Interviewer: What is the target?

Designer: A polyhydroxyalkanoic acid system protein from Pseudomonadota, possibly just one domain of it. The binder is a nanobody, numbered sequentially along its chain.

Interviewer: The target sequence is MADLHILREHSLGFAAARKIAFQWAEQAEQDFDMECTYVEGEGLDEVIFKRSGVSGMLQVSDSKFELSAKLGFLLGAFKDKIEAEIVKNLDQLLKPKAAAKAGAKKK

The starting nanobody is EVQLVESGGGLVQAGGSLRLSCAASGSILSNGFHGWYRQAPGKQRVVVASITDYGEGLYSNSVKGRFTISRDNAKNTVYLQMNSLKPEDTAVYYCWLIADDGQHYWGQGTQVTVSS

Modelled complex:
Amino acid sequence: MADLHILREHSLGFAAARKIAFQWAEQAEQDFDMECTYVEGEGLDEVIFKRSGVSGMLQVSDSKFELSAKLGFLLGAFKDKIEAEIVKNLDQLLKPKAAAKAGAKKK
Amino acid sequence: EVQLVESGGGLVQAGGSLRLSCAASGSILSNGFHGWYRQAPGKQRVVVASITDYGEGLYSNSVKGRFTISRDNAKNTVYLQMNSLKPEDTAVYYCWLIADDGQHYWGQGTQVTVSS
């Protein structure tokens, strides 16, 4: 069972979305010592990530980001910290810029 | 240690079908993360399909509507049903999984050749 499952829909277009997924992978390598493998496809890219105690993938398409991770063999507050940072990093990358948001219409 | 054995590849005419199997030994496939990637000669390995713990299958655009990923936890096996095959589908197909211990495993690959 995945301990963490995040689904975020988007209308950014695939080119912009894959840049975000790549940035996420770079941040995961830097911030969490993750080993990330970026695999491209046609309209679907995947980041496969792992480290001791964490494994999962981030999938990005033209309409959504989907992250699934297993954290079940991390212990105590370390597990909570890693989970919180994964969620925070993904959500921060998916947020539109505050100033640019003034021109966007909600649907 | 988990070992992955792909099977079901081979030579098929365009428009035909194949079903790839990826059997895992030495571990339990408890709704883990599974996928199929392929590598054509001289190209990089690319995403074909994947399935998560929550059972959602995702597909590259080139295979949507033609390929279906599935799993049978009782047999520790993941499948890729490939219909309406095209010469462009010719590649070595690799399965992978993330086991319950958090480790990533790759199969050795199975050749699929689609003739026109």
């Amino acid at each position: 069972m995945a301990d963490l499952h995040i689904l975020r829909e988007h209308s950014l277009g695939f080119a912009a979305a894959r840049k975000i997924a790549f940035q996420w992978a770079e941040q995961a390598e830097q911030d969490f010592d993750m080993e990330c493998t970026y695999v491209e496809g046609e309209g679907l890219d995947e980041v496969i990530f792992k480290r001791s105690g964490v494994s999962g993938m981030l999938q990005v398409s033209d309409s959504k980001f989907e992250l699934s991770a297993k954290l079940g063999f991390l212990l105590g507050a370390f597990k909570d910290k890693i989970e919180a940072e994964i969620v925070k990093n993904l959500d921060q990358l998916l947020k539109p810029k505050a100033a640019a948001k003034a021109g966007a219409k909600k649907k | 240690e988990v070992q992955l054995v792909e099977s079901g590849g081979g030579l098929v005419q365009a428009g035909g079908s194949l079903r790839l199997s990826c059997a895992a030994s030495g571990s339990i496939l408890s709704n883990g993360f599974h996928g199929w990637y392929r590598q054509a000669p001289g190209k990089q390995r690319v995403v074909v399909a994947s399935i998560t713990d929550y059972g959602e299958g995702l597909y590259s655009n080139s295979v949507k509507g033609r390929f279906t990923i599935s799993r049978d936890n009782a047999k520790n096996t993941v499948y890729l049903q490939m219909n309406s095959l095209k010469p462009e589908d010719t590649a070595v197909y690799y399965c992978w999984l993330i086991a319950d211990d958090g480790q990533h495993y790759w199969g050795q690959g199975t050749q699929v050749t689609v003739s026109s």

Where is the site?

Designer: Mostly on the target's strands, where hydrophobic Val39, Ile48 and Met57 lie among polar Glu46, Lys50, Gln59, Glu66, Ser68 and Lys70. The N-terminus and the loop around Glu42 also contribute. Every structure and outcome here comes from computation, with nothing measured.

Interviewer: Take L58S. In CDR2, Leu58 rests against target Leu44 and Gln59.

Designer: Predicted affinity increases, making this the incumbent, the design that subsequent changes build on. Serine only grazes those residues here, though later models show it hydrogen bonding to Gln59. A small polar group may suit this spot.

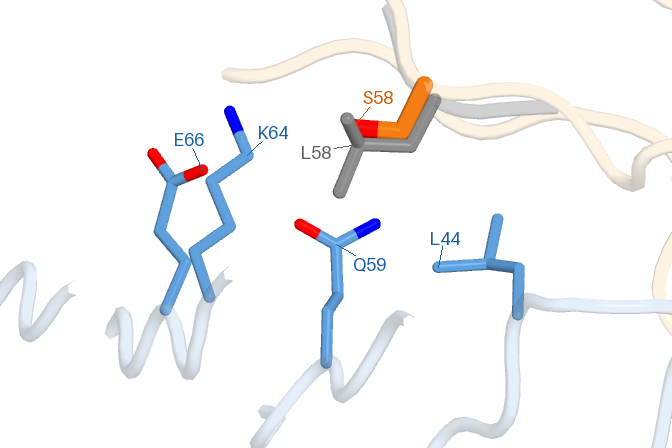
L58S beside target Leu44, Gln59, Lys64 and Glu66, with the old side chain gray, the new one orange and target residues blue. Each close-up shows one of several predicted models, with close polar atoms joined by dashes; the text goes by what most predictions agree on, which may be fewer bonds.

Interviewer: What about S50K? Ser50, in CDR2, hydrogen bonds to target Glu46.

Designer: The calculation strongly disfavors it and cannot place the binder reliably. Lysine might seem a natural partner for glutamate, but probably there is too little room for it.

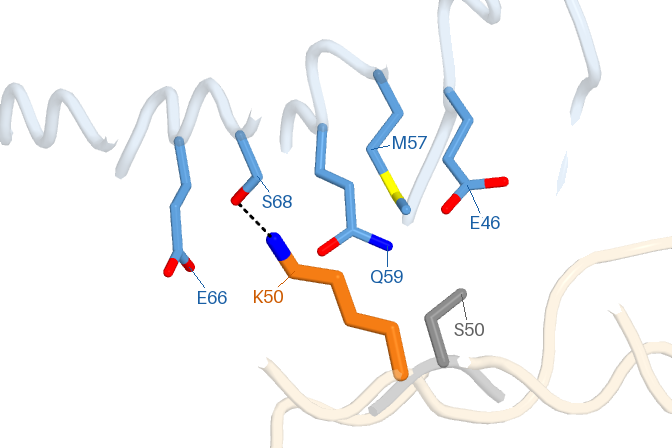
S50K with target Glu46, Met57, Gln59, Glu66 and Ser68.

Interviewer: And G32P/S50W/I98V? Gly32 in CDR1 has no stable contact, Ser50 bonds to target Glu46, and Ile98 in CDR3 meets target Ile48, Ser55 and Gly56.

Designer: This is a far poorer predicted binder, again without a trustworthy pose. Crowding at position 50 would fit, though either companion could contribute.

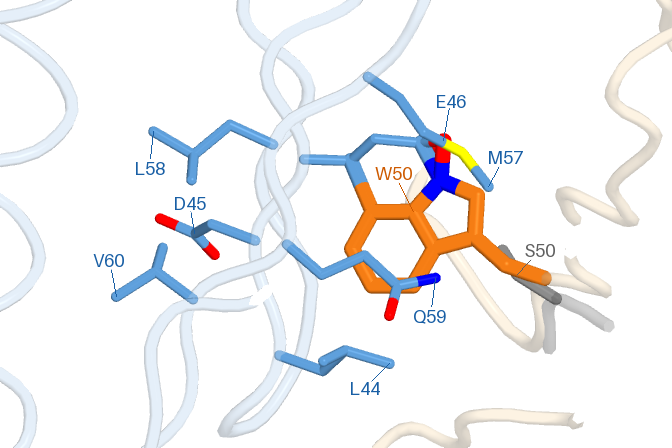
S50W with target Leu44, Glu46, Met57 and Gln59.

Interviewer: A99Y/H104L changes CDR3. Ala99 has no lasting contact, while His104 lies against target Ile48, Phe49 and Lys50.

Designer: The pair is computed to be favorable and joins L58S in the incumbent. Tyr99 brushes target Ser55, and Leu104 keeps the Ile48 contact. Leucine plausibly suits that hydrophobic neighbor, but the credit cannot be divided.

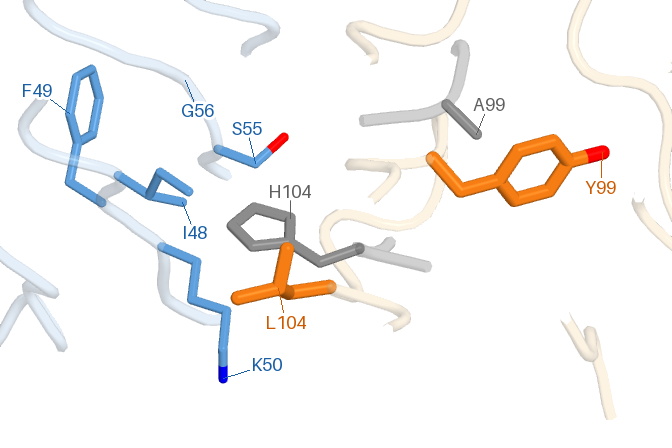
H104L and A99Y with target Ile48, Lys50 and Ser55.

Interviewer: Consider Y54E/Y59D/L104M. In CDR2, Tyr54 contacts target Ala2 and His5, bonding to the Ala2 backbone, and Tyr59 skims target Leu44. Leu104 meets target Ile48.

Designer: Predicted affinity decreases sharply, and the pose is uncertain. The added acids might be repelled by the target's nearby glutamates, but that is conjecture.

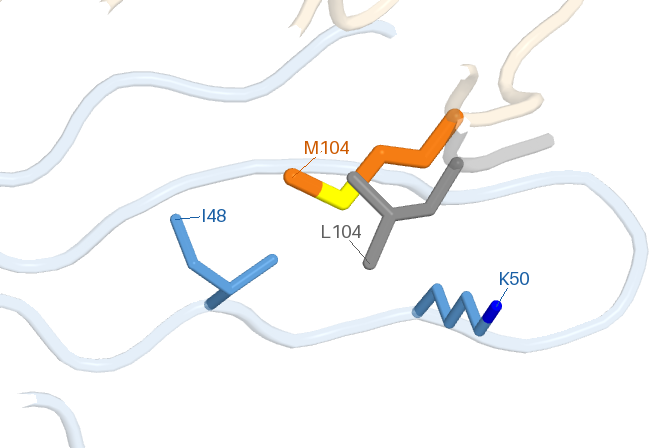
L104M with target Ile48 and Lys50.

Interviewer: How about N31R/F33Y/G102D? In CDR1, Asn31's backbone bonds to target Lys70, and Phe33 covers target Ala2, Gly56 and Ser68 through Lys70. Gly102, in CDR3, grazes target Lys50 and Ser55.

Designer: The calculation disfavors it. Tyr33 bonds to the target's Ala69 backbone and Asp102 reaches target Arg51 and Ser52, but Arg31 brings positive charge near Lys70. That repulsion may matter, as may binder Trp96 losing target Met57.

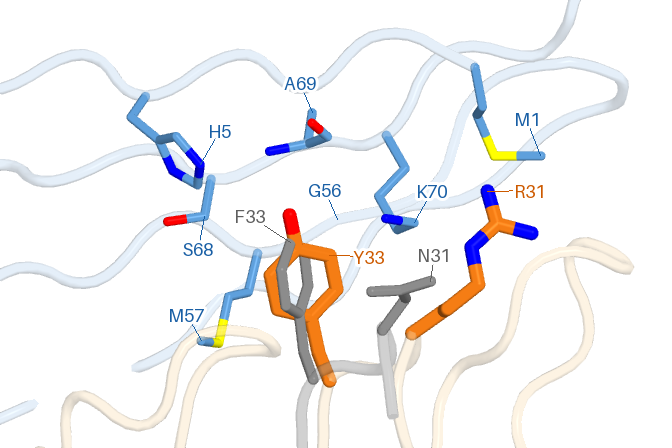
F33Y and N31R with target Gly56, Met57, Ser68, Ala69 and Lys70.

Interviewer: Take Y54S/S58T/L104D. Tyr54 contacts target Ala2 and His5, Ser58 bonds to target Gln59, and Leu104 meets target Ile48.

Designer: It is a poorer predicted binder. Ser54 loses contact, Thr58 keeps the bond, and Asp104 trades Ile48 for a salt bridge with target Lys50. An exposed ion pair may not repay the lost hydrophobic contact.

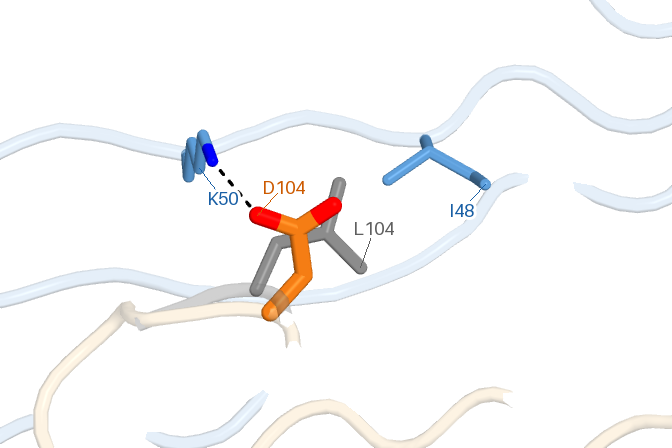
L104D with target Ile48 and Lys50.

Interviewer: What happens with E56Y/W96F? Glu56 in CDR2 has no persistent contact, and Trp96 in CDR3 lies on target Ile48 and Met57.

Designer: Predicted affinity decreases greatly. Tyr56 just reaches target Lys64 and Glu66, while Phe96 only skims target Glu46 and Ile48. The smaller ring probably leaves the hydrophobic patch underfilled.

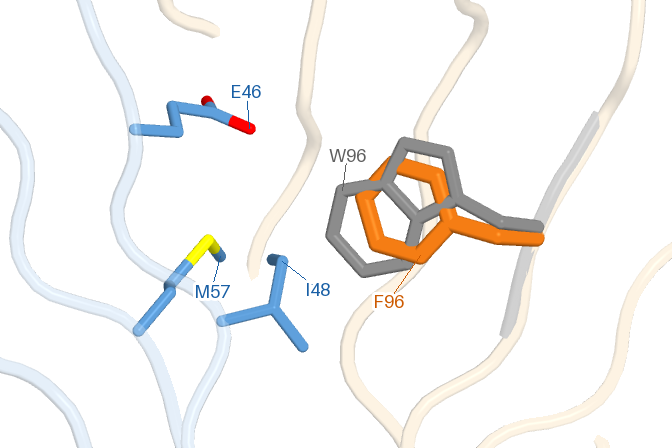
W96F with target Glu46, Ile48 and Met57.

Interviewer: And Y54W alone, replacing the tyrosine beside target Ala2 and His5?

Designer: Predicted affinity is essentially unchanged, so the incumbent stays. Tryptophan keeps both contacts without the hydrogen bond to Ala2's backbone, suggesting that bond adds little.

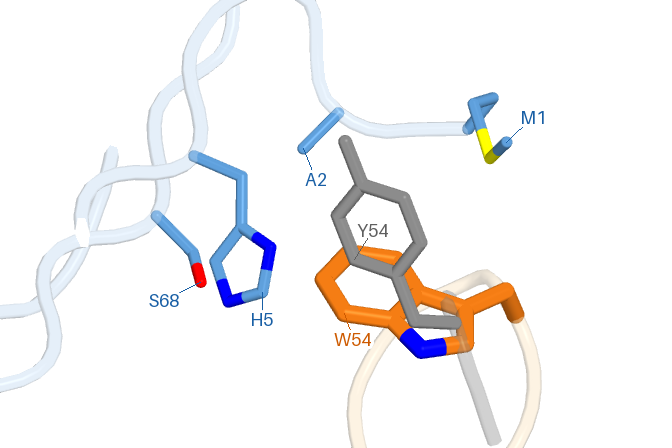
Y54W with target Met1, Ala2, His5 and Ser68.

Interviewer: T52W changes a CDR2 threonine that lightly touches target Met57 and Ser68.

Designer: The calculation is indifferent, and Thr52 stays. Tryptophan spreads over target Met57, Gln59 and Glu66 through Ser68, but binder Val47 loses target Leu44 and Glu46, and Ser50 loses a bond to Gln59. Gains and losses may cancel.

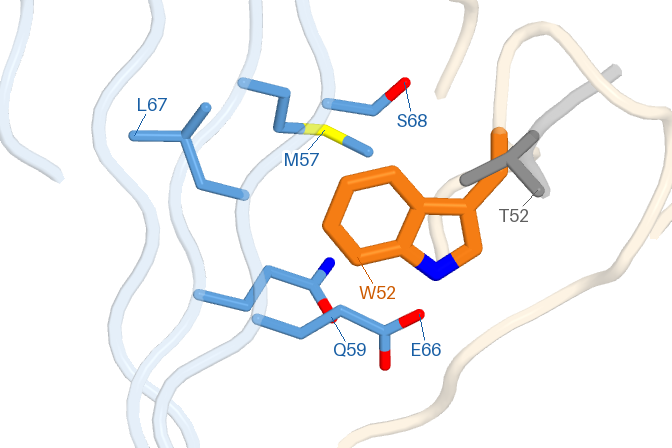
T52W with target Met57, Gln59, Glu66, Leu67 and Ser68.

Interviewer: What of F33S/T52A/Y54H? Phe33 covers the target around Gly56 and Ser68, Thr52 grazes target Met57 and Ser68, and Tyr54 meets target Ala2 and His5.

Designer: It is computed to be about neutral and is not kept. Ser33 makes only faint contact, His54 nothing steady, and Ala52 meets target Glu66. New bonds from binder Ser60 to target Glu42 and Leu104 to target Ser55 may compensate. Neither ring appears indispensable.

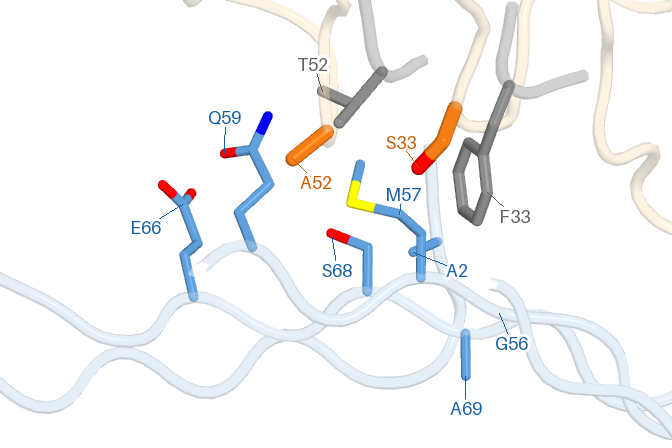
F33S and T52A with target Gly56, Met57, Glu66 and Ser68.

Interviewer: Now I98W. Ile98 sits against target Ile48 and Gly56.

Designer: That is computed to be highly unfavorable. Tryptophan contacts target Ser55, Gly56 and Lys70 but leaves Ile48. The ring seems too bulky for the space isoleucine occupies.

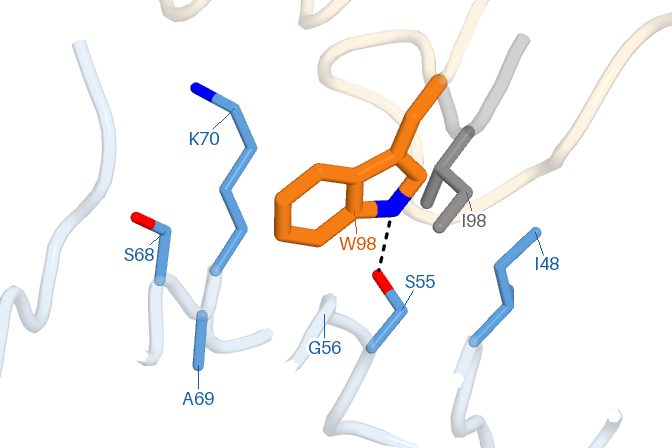
I98W with target Ile48, Ser55, Gly56 and Lys70.

Interviewer: Consider F33L/T52R/I98D. Phe33 spans target Ala2, Gly56 and Ser68 through Lys70, Thr52 skims target Met57 and Ser68, and Ile98 meets target Ile48 and Gly56.

Designer: Predicted affinity decreases. Arg52 bridges to target Glu66 and bonds to Gln59 and Ser68, Asp98 bonds to target Ser55, and Leu33 touches Gly56 and Met57. However, both position 98 and framework Tyr37 lose target Ile48, which may outweigh the polar gains.

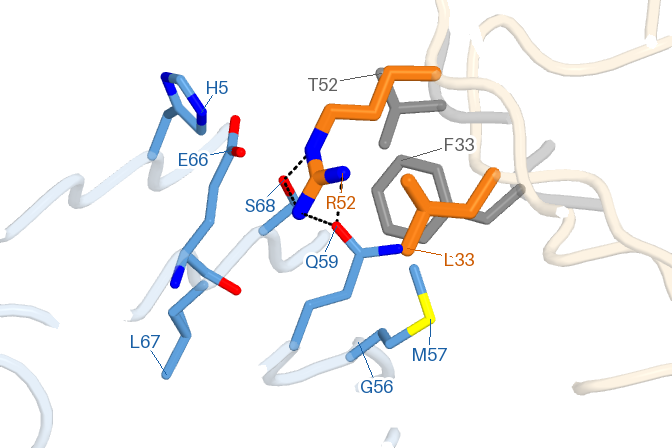
F33L and T52R with target Gly56, Met57, Gln59, Glu66 and Ser68.

Interviewer: And Y54S/D100E? Tyr54 contacts target Ala2 and His5, and Asp100 in CDR3 forms a salt bridge with target Lys70.

Designer: Predicted affinity holds about level, so the incumbent stands. Glu100 preserves the bridge while Ser54 loses contact. This suggests that either acid serves, and that the earlier Y54S/S58T/L104D suffered mainly from its other changes.

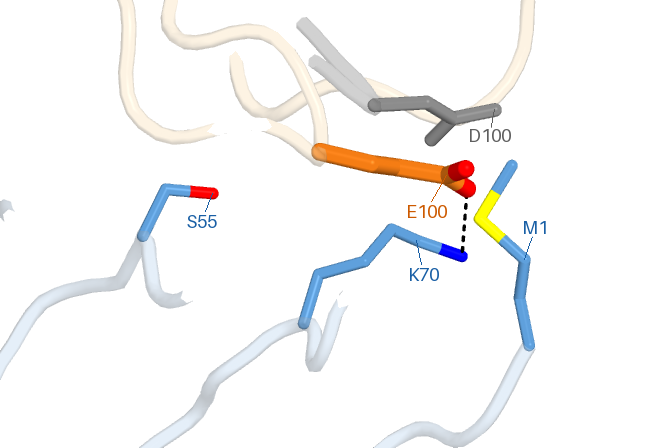
D100E with target Met1, Ser55 and Lys70.

Interviewer: What about D53Y? Asp53, in CDR2, bonds to the backbone of target Met1 and Ala2 and pairs with target Lys70.

Designer: The calculation neither favors nor disfavors it, and Asp53 remains. Tyrosine bonds to target Asp3 and leans on Lys70, apparently a fair exchange for the salt bridge.

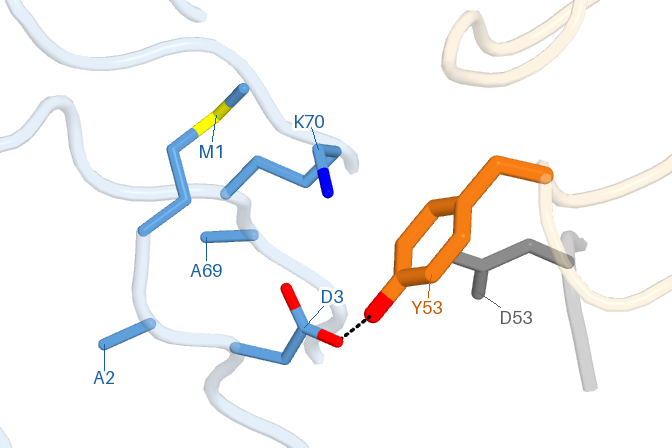
D53Y with target Met1, Ala2, Asp3 and Lys70.

Interviewer: Take F33H/Y59L/G102S. Phe33 covers the target around Gly56 and Ser68, Tyr59 brushes target Leu44, and Gly102 grazes target Lys50 and Ser55.

Designer: This is a much poorer predicted binder. His33 makes only light contact, Leu59 still brushes Leu44, and Ser102 bonds to the backbone of target Arg51 and Val54. Since a design with Ser33 holds level, weaker contact at 33 is an incomplete explanation.

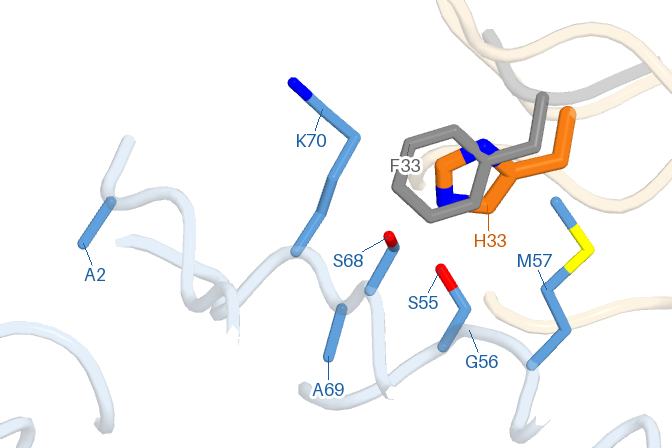
F33H with target Ser55, Gly56, Met57, Ser68 and Lys70.

Interviewer: How does S58N/W96V fare? Ser58 bonds to target Gln59, and Trp96 rests on target Ile48 and Met57.

Designer: It is heavily disfavored by the calculation. Asn58 bonds to target Gln59, Lys64 and Glu66, but Val96 loses stable contact altogether. Both designs that shrink Trp96 fall steeply, which implicates it, although neither isolates the change.

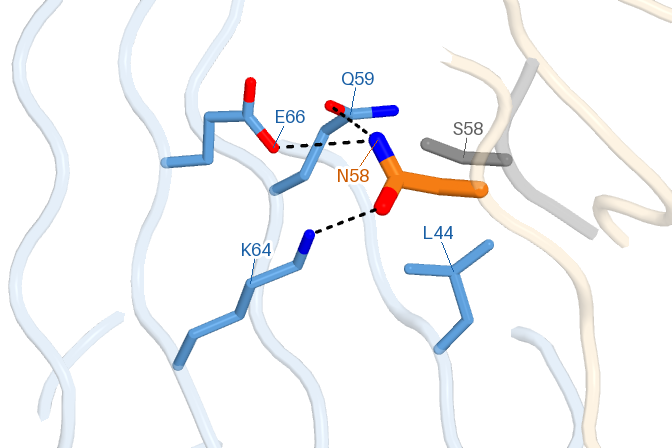
S58N with target Leu44, Gln59, Lys64 and Glu66.

Interviewer: Consider G32S/S50K/G102A. Gly32 grazes target Lys70, Ser50 bonds to target Glu46 and Gln59 and touches Met57, and Gly102 skims target Lys50 and Ser55.

Designer: Predicted affinity decreases steeply. Ser32 still grazes Lys70, and Ala102 gains contacts around target Val54 and Leu71. Lys50 of the binder bonds to target Ser68 instead of Glu46, while Trp96 and Leu104 lose target Ile48. S50K is damaging alone, so it is the likeliest cause.

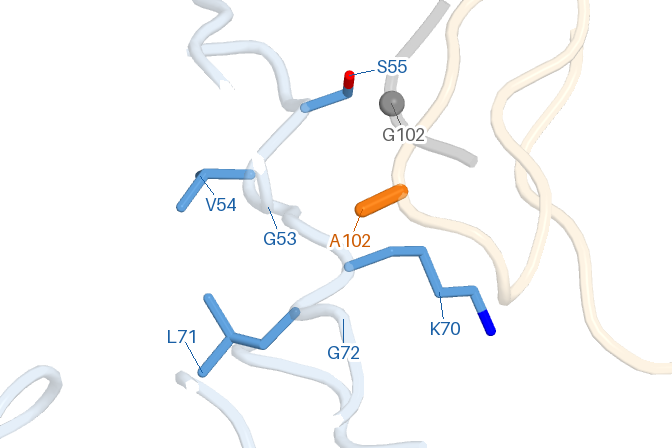
G102A with target Gly53, Val54, Ser55, Lys70 and Leu71.

Interviewer: And G32F/I98L/Q103G? Gly32 grazes target Lys70, Ile98 meets target Ile48 and Gly56, and Gln103 in CDR3 has no stable contact.

Designer: The calculation favors it, and it becomes the incumbent. Phe32 covers target Ala2, Ser55 and Ser68 through Lys70. Leu98 keeps Ile48 and Gly56 and adds Ser55, while Gly103 makes no steady contact. Covering more surface without giving up Ile48 plausibly helps, though no change is isolated.

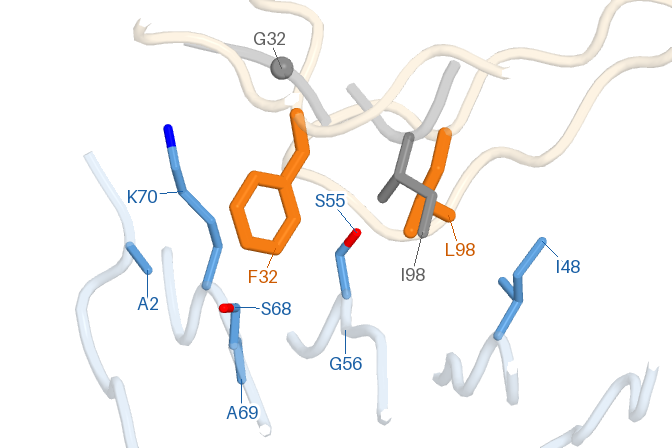
I98L and G32F with target Ala2, Ile48, Ser55, Gly56, Ser68 and Lys70.

Interviewer: Which design is best overall?

Designer: That one, carrying G32F/L58S/I98L/A99Y/Q103G/H104L. It is a far better predicted binder than the start, with a confidently modelled interface.

Its sequence is EVQLVESGGGLVQAGGSLRLSCAASGSILSNFFHGWYRQAPGKQRVVVASITDYGEGSYSNSVKGRFTISRDNAKNTVYLQMNSLKPEDTAVYYCWLLYDDGGLYWGQGTQVTVSS

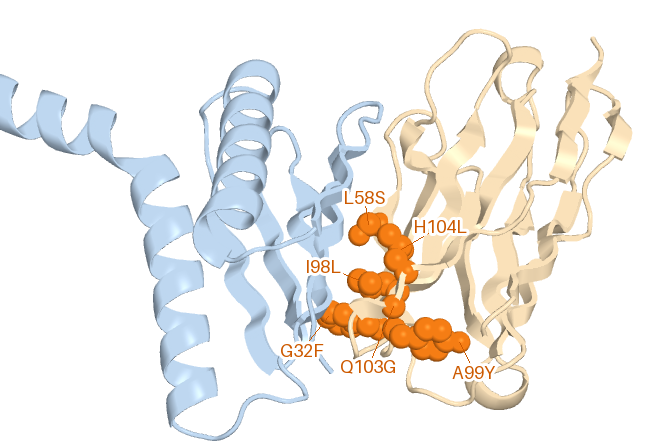
The final complex, with the target pale blue, the binder pale orange and side chains that differ from the start as orange spheres.

Interviewer: So what does this target want from a binder?

Designer: The predictions favor hydrophobic cover for target Ile48 and Met57, supplied by tryptophan at binder position 96 and medium aliphatic side chains at 98 and 104. They favor serines at 50 and 58, facing target Glu46 and Gln59. The best design also has phenylalanines at 32 and 33 around target Ser68, Tyr99 bonding through its backbone to target Ser55, and acids at 53 and 100 beside target Lys70. Its framework holds on too, with Tyr37 bonding to target Glu46, and Val47 and Asn61 pairing backbones with target Glu40 and Glu42.

Positions 52, 53 and 54 tolerate several substitutions without predicted gain. The calculations argue against long or bulky side chains at 50, tryptophan at 98 and, less directly, shrinking Trp96 or replacing Gly102. Above all, they disfavor trading hydrophobic contact with target Ile48 for extra hydrogen bonds or salt bridges.